Substitutions in a minibinder against NirD

The target was the bacterial nitrite reductase small subunit, NirD.

Target sequence: MGDFVKVAQKSDIPKDGGKCVEVEDKQIAIFQVDGEYYAIDNICPHQGGPLDEGDLDDTTVTCPWHGWEYNVTNGENLDDPDVKQDTYAVKVDGDDILVEV

Starting binder sequence: SEREALLRRYRRDAEQAEENLRRLGPIARRIADREDEPAEKALRRYEQYGKALGFLRRALAQGADEYDLRILFGSLRRAKARLLAAFRIALQ

Here is the predicted structure of the unmutated complex.
Amino acid sequence: MGDFVKVAQKSDIPKDGGKCVEVEDKQIAIFQVDGEYYAIDNICPHQGGPLDEGDLDDTTVTCPWHGWEYNVTNGENLDDPDVKQDTYAVKVDGDDILVEV
Amino acid sequence: SEREALLRRYRRDAEQAEENLRRLGPIARRIADREDEPAEKALRRYEQYGKALGFLRRALAQGADEYDLRILFGSLRRAKARLLAAFRIALQ
């Protein structure tokens, strides 16, 4: 697997939320939007809430702890452009989801 | 004080959001009988507006700082705009 690591199957990813995977020492949230897959840091920078457990509507995920919202395609907080989750490149190979770490 | 004026504004906005949810409730119930994508999205957006209001009201009750309140107020406004757009489509 060159620089990409298999982290999940397509069937692991909910349609209305995310899937947290652990690669090395990172928690990464995987989301599916209209057949495309996106990966961002799972830990909400506000107070550590788990974004994979948040509600996903279109490209917006809402942290379940305090309601902060992020665009999963680019990691940006919808209300503060200075708050941004790290993102990871995603590759799909058949049913496998791979993330570049 | 500026903080007190800000809190009064956010509480007023929260009260308006509660009223909006009450007014839209009957429409949401009519939409709930449908099984098409516009109806499903409209109901999801109605639910999300209620959740955004809940986050803001809890933050207000807990004395959250002005930064957190600004974030949640933005979220409430966005949820309202998205809901109204989704209802317009679903009711065409």
């Amino acid at each position: 697997m060159g620089d990409f690591v298999k982290v999940a199957q397509k069937s692991d990813i909910p349609k209305d939320g995310g899937k947290c995977v652990e690669v090395e020492d990172k928690q990464i949230a995987i989301f599916q939007v209209d057949g495309e897959y996106y990966a961002i840091d799972n830990i909400c920078p506000h107070q550590g809430g788990p974004l994979d457990e948040g509600d996903l509507d279109d490209t917006t995920v809402t942290c379940p702890w305090h309601g902060w919202e992020y665009n999963v395609t680019n990691g940006e907080n919808l209300d503060d452009p200075d708050v941004k989750q790290d993102t990871y490149a995603v590759k799909v190979d058949g049913d496998d989801i791979l993330v570049e770490v | 004080s500026e903080r007190e004026a800000l809190l009064r504004r956010y509480r007023r906005d929260a009260e308006q959001a509660e009223e909006n949810l009450r007014r839209l409730g009957p429409i949401a119930r009519r939409i709930a009988d449908r099984e098409d994508e516009p109806a499903e999205k409209a109901l999801r957006r109605y639910e999300q507006y209620g959740k955004a209001l809940g986050f803001l009201r809890r933050a207000l009750a807990q004395g959250a700082d002005e930064y957190d309140l600004r974030i949640l107020f933005g979220s409430l406004r966005r949820a309202k705009a998205r809901l109204l757009a989704a209802f317009r489509i679903a009711l065409q």

Every structure and binding effect described here came from computation, not from measurement.

The first variant, R to Y at position 70 with R to S at position 78, had far lower predicted affinity than the starting binder, which served as the template. In helix 3, binder R78 had formed salt bridges with target E69 and D79 and rested against target L78. Serine, short and neutral, only grazed D79. Binder R70 had made no stable contact, and tyrosine added little, so losing R78 was the likelier cause.

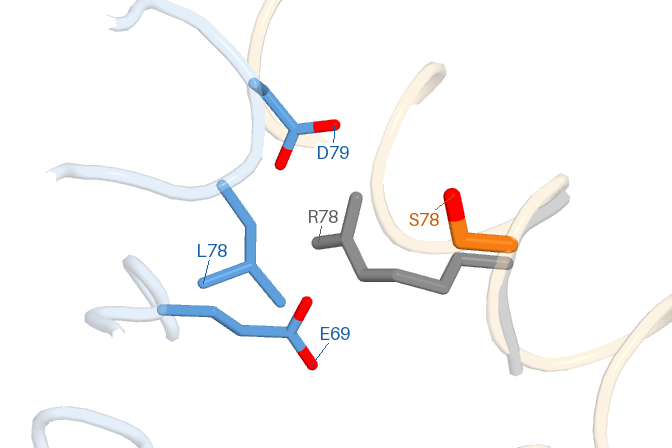
R to S at binder position 78 near target E69, L78 and D79, with the old side chain gray, the new one orange and target residues blue. Each close-up shows one of several predicted models, with close polar atoms joined by dashes; the description keeps to bonds found in a majority of the models.

R to L at position 70 with R to T at position 78 was predicted to be highly detrimental. The complex could not be modelled reliably, leaving no new contacts to interpret. Threonine, like serine, lacks the reach and charge that arginine had offered the target's acids.

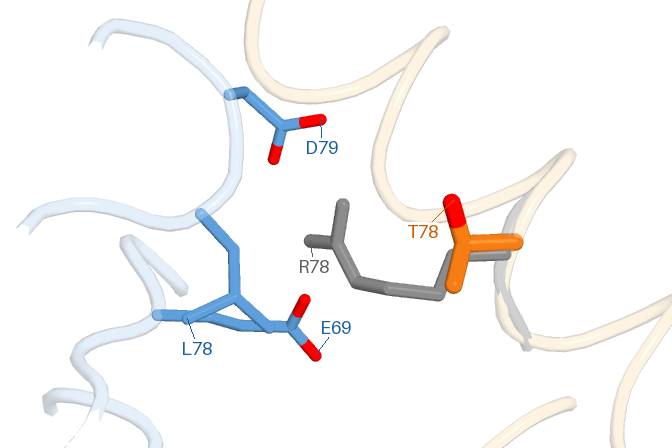
R to T at binder position 78, with target E69, L78 and D79.

With R to Q at position 44 and R to N at position 45, predicted binding went down. Both helix 2 arginines had paired with target D57, which their neutral replacements only brushed. Binder K41 picked up a salt bridge to D57, apparently too little to compensate.

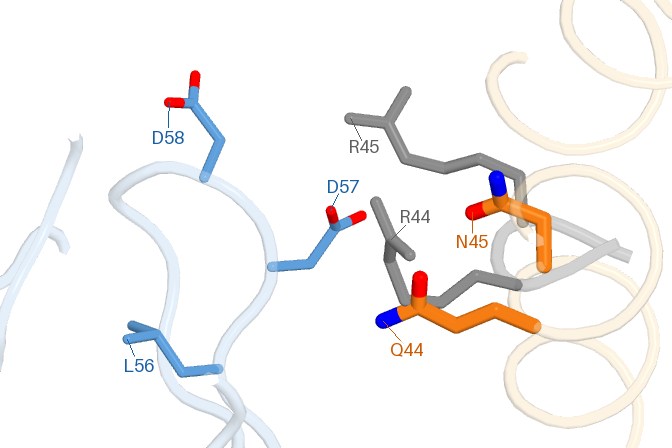
R to Q at binder position 44 and R to N at 45, with target L56, D57 and D58.

Checked in silico, R to F at position 45 with Q to E at position 48 looked like a major downgrade. No trustworthy binding arrangement emerged. Both original residues had lain against target D57, so removing a positive charge and adding a negative one plausibly clashed with this acidic patch.

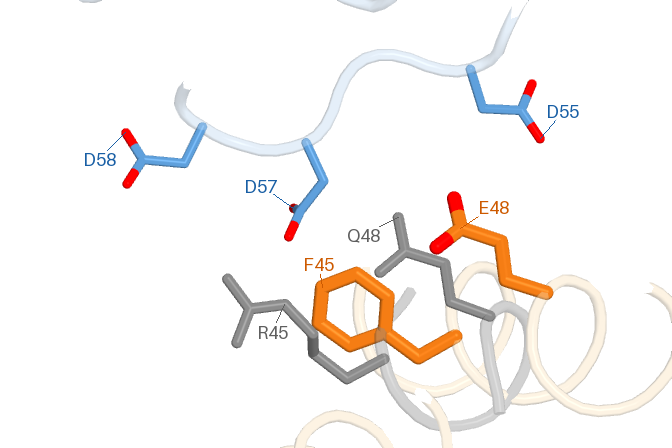
R to F at binder position 45 and Q to E at 48, with target D55, D57 and D58.

The model estimated that K to E at position 51 with I to M at position 71 greatly diminished binding. Binder K51, in helix 2, had bridged to target D55, and glutamate put like charges together instead. In helix 3, methionine kept the isoleucine's packing on target W68 and D79 and also reached D80. Repulsion seemed the better explanation, though neither substitution was tested alone.

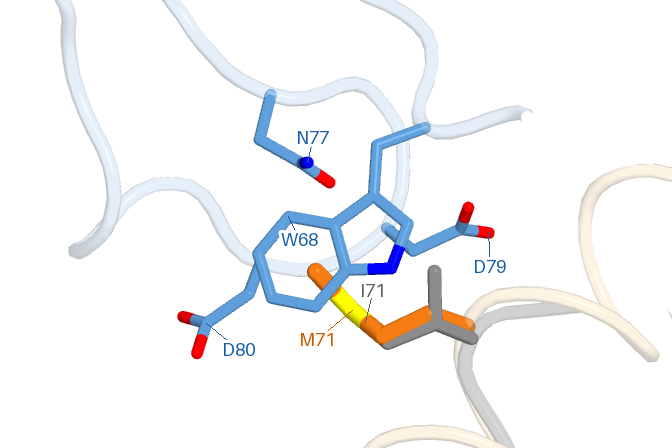
I to M at binder position 71, with target W68, N77, D79 and D80.

The variant with E to K at position 35 and Q to R at position 48 had higher predicted affinity than the template. Binder R48 still lay against target D57 and added a hydrogen bond to the backbone of target L56. Position 35, in a binder loop, had no stable contact before or after. Both substitutions made the binder more positive, which could suit this acidic surface, and both were carried into the new template.

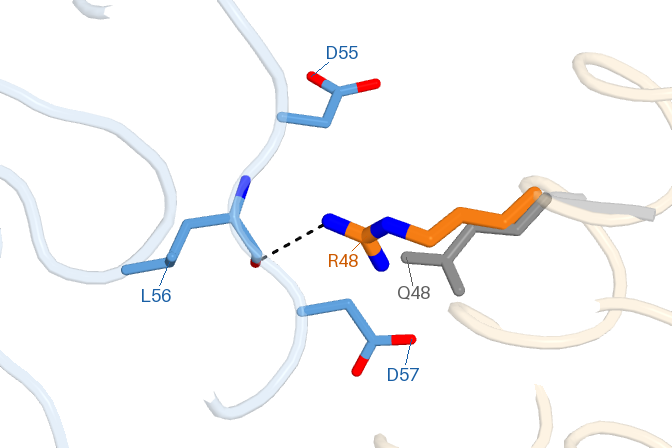
Q to R at binder position 48, with target D55, L56 and D57.

R to K at position 44 with Y to H at position 67 was predicted to be about neutral, so the template stood. Binder R44 no longer held a stable contact in this template, whereas lysine touched target D57 and bonded to the L56 backbone. In helix 3, histidine preserved the tyrosine's packing on target W68 and hydrogen bond to D80, giving up only the packing on D80. A smaller polar ring seemed adequate.

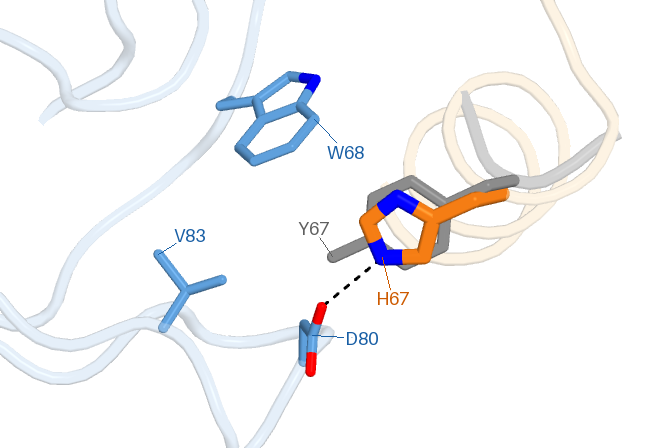
Y to H at binder position 67, with target W68, D80 and V83.

When I to R at position 71 and R to K at position 78 were applied, predicted binding fell sharply. The model found no dependable placement for the binder. Arginine may have fitted poorly where isoleucine had covered target W68, or lysine may have failed to span target E69 and D79 as arginine's broader tip had.

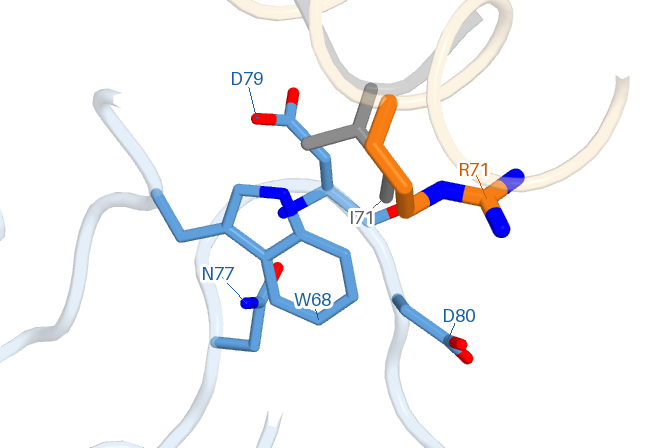
I to R at binder position 71, with target W68, N77, D79 and D80.

F to H at position 55 with A to F at position 59, both in helix 2, looked like a large downgrade in silico. Binder F55 had lain across target loop residues P64 and H66 and the adjoining G67; the smaller, more polar histidine lost P64. Binder F59 reached target H46 and H66, where alanine had made no stable contact. Either poorer coverage of the proline or the added bulk could have been responsible.

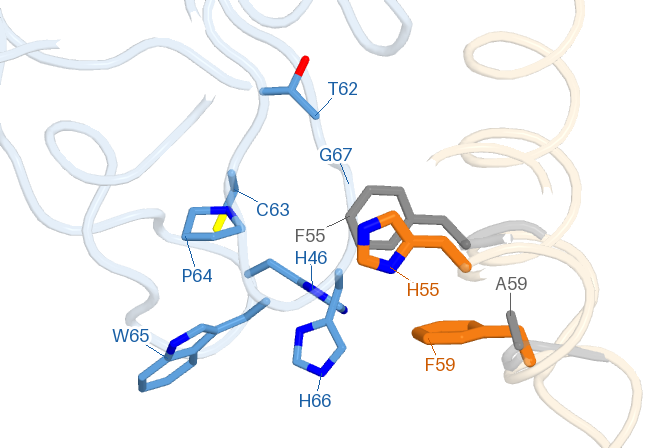
F to H at binder position 55 and A to F at 59, with target H46 and the stretch from T62 to G67.

By the model's estimate, Y to H at position 67 with R to A at position 78 weakened binding severely. Histidine again held target W68 and D80, but alanine gave up everything arginine had done at target E69, L78 and D79. New hydrogen bonds from binder S75 to target D79 evidently did not make up for it. Since H67 had been tolerated earlier, this pointed strongly to R78.

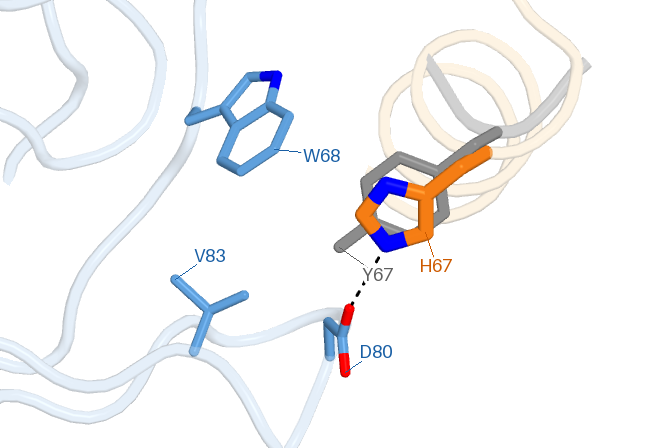
Y to H at binder position 67, with target W68, D80 and V83.

Predicted affinity was lower for the variant with R to K at position 45 and D to N at position 68. Lysine kept the packing and salt bridge at target D57. In helix 3, binder D68 had hydrogen bonded to target H46, while asparagine bonded to target W68 instead. Losing the histidine contact may have mattered, but binder R44 and R48 gained salt bridges, so the contacts did not fully explain the drop.

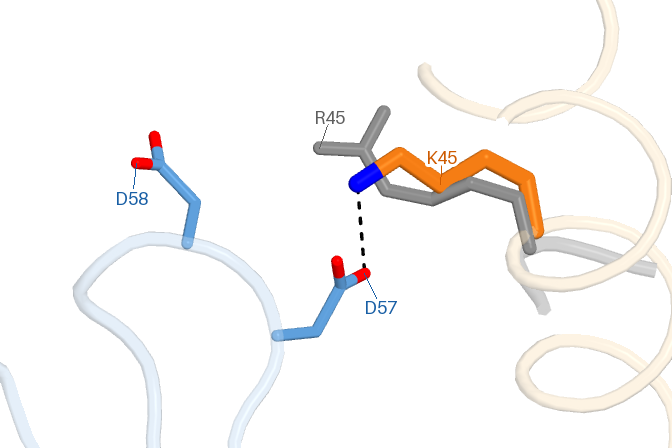
R to K at binder position 45, with target D57 and D58.

For modelled binding, K to A at position 51 with Y to F at position 67 was detrimental. Alanine abandoned the salt bridge to target D55, and phenylalanine kept the packing but had no hydroxyl to bond with target D80. Binder R48 and R70 stepped in at D55 and D80 respectively, seemingly without covering the loss.

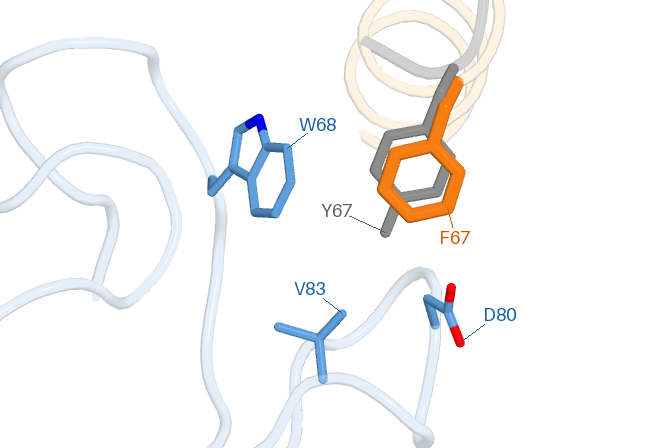
Y to F at binder position 67, with target W68, D80 and V83.

With S to G at position 75 and R to L at position 78, computed binding went down steeply. Glycine lost the serine's hydrogen bond to target E69 and may also have loosened helix 3. Leucine only skimmed target E69 and L78, suggesting that hydrophobic bulk could not replace the arginine's salt bridges.

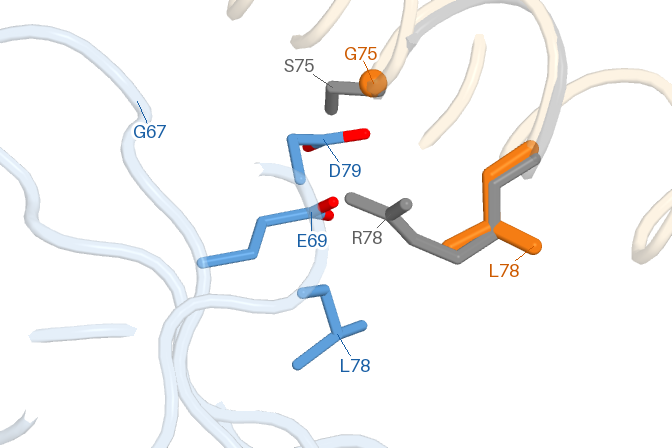
S to G at binder position 75 and R to L at 78, with target G67, E69, L78 and D79.

Run through the model, A to N at position 52 with S to A at position 75 looked like an upgrade. Binder A52 had made no stable contact, but asparagine hydrogen bonded to target E69 from helix 2, taking over a role the serine had played from helix 3. Alanine, which favors helices, only lightly touched the target, and binder R48 gained a salt bridge to target D55. The substitutions may have worked as a pair, and both joined the template.

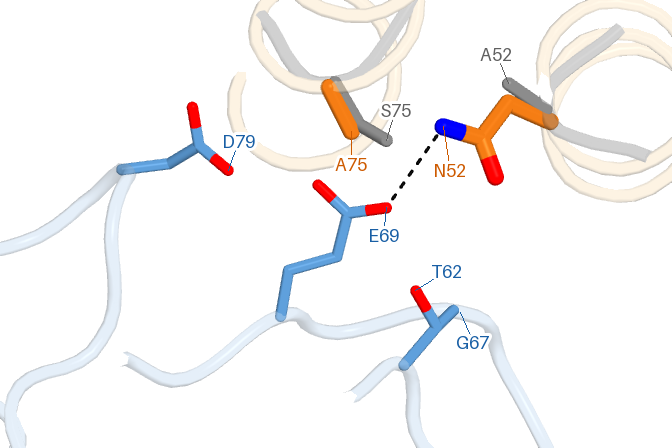
A to N at binder position 52 and S to A at 75, with target T62, G67, E69 and D79.

The model estimated that Y to H at position 67 with L to E at position 84 left binding essentially unchanged, and neither was kept. Histidine once more retained the packing on target W68 and the bond to D80. Position 84, in helix 3, made no stable contact as either residue.

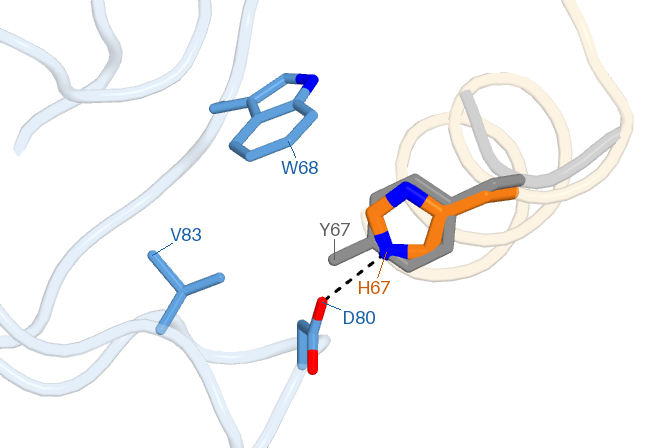
Y to H at binder position 67, with target W68, D80 and V83.

The variant with D to E at position 68 and L to E at position 84 had predicted affinity similar to the template's and was not adopted. Glutamate kept the hydrogen bond to target H46, suggesting that the acid mattered more than its length. Binder E84 again found no partner.

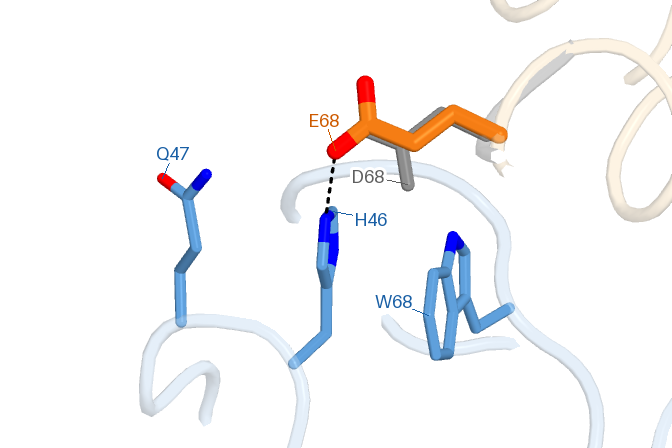
D to E at binder position 68, with target H46, Q47 and W68.

The best design therefore carried K35, R48, N52 and A75. It was predicted to bind far better than the starting binder, with a confidently modelled interface.

Final binder sequence: SEREALLRRYRRDAEQAEENLRRLGPIARRIADRKDEPAEKALRRYERYGKNLGFLRRALAQGADEYDLRILFGALRRAKARLLAAFRIALQ

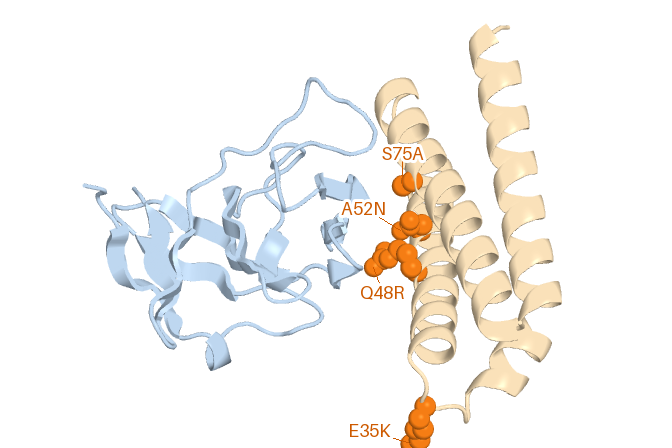
The final complex, with the target pale blue, the binder pale orange and side chains differing from the start as orange spheres.

The predictions favored positive side chains facing NirD's acids. Above all, that meant arginine at binder position 78 for target E69 and D79, since every variant replacing it fared far worse, though always alongside another substitution. In helix 2, binder K41 and R45 served the target's D57 and D58 patch, while R48 and K51 paired with target D55. Binder N52, accompanied by A75, supplied a hydrogen bond to target E69, and binder R82 bonded to target T60.

Between the charges, the favored design kept hydrophobic packing: binder F55 over target P64 to G67, binder I71 on target W68 and binder L72 on target G67. Binder position 67 suited a hydrogen-bonding ring, tyrosine or histidine, and position 68 an acid for target H46. The models argued for avoiding acids at binder positions 48 and 51 and neutral replacements for the bridging arginines and lysine, and, less certainly, a charge at 71 or extra bulk at 59.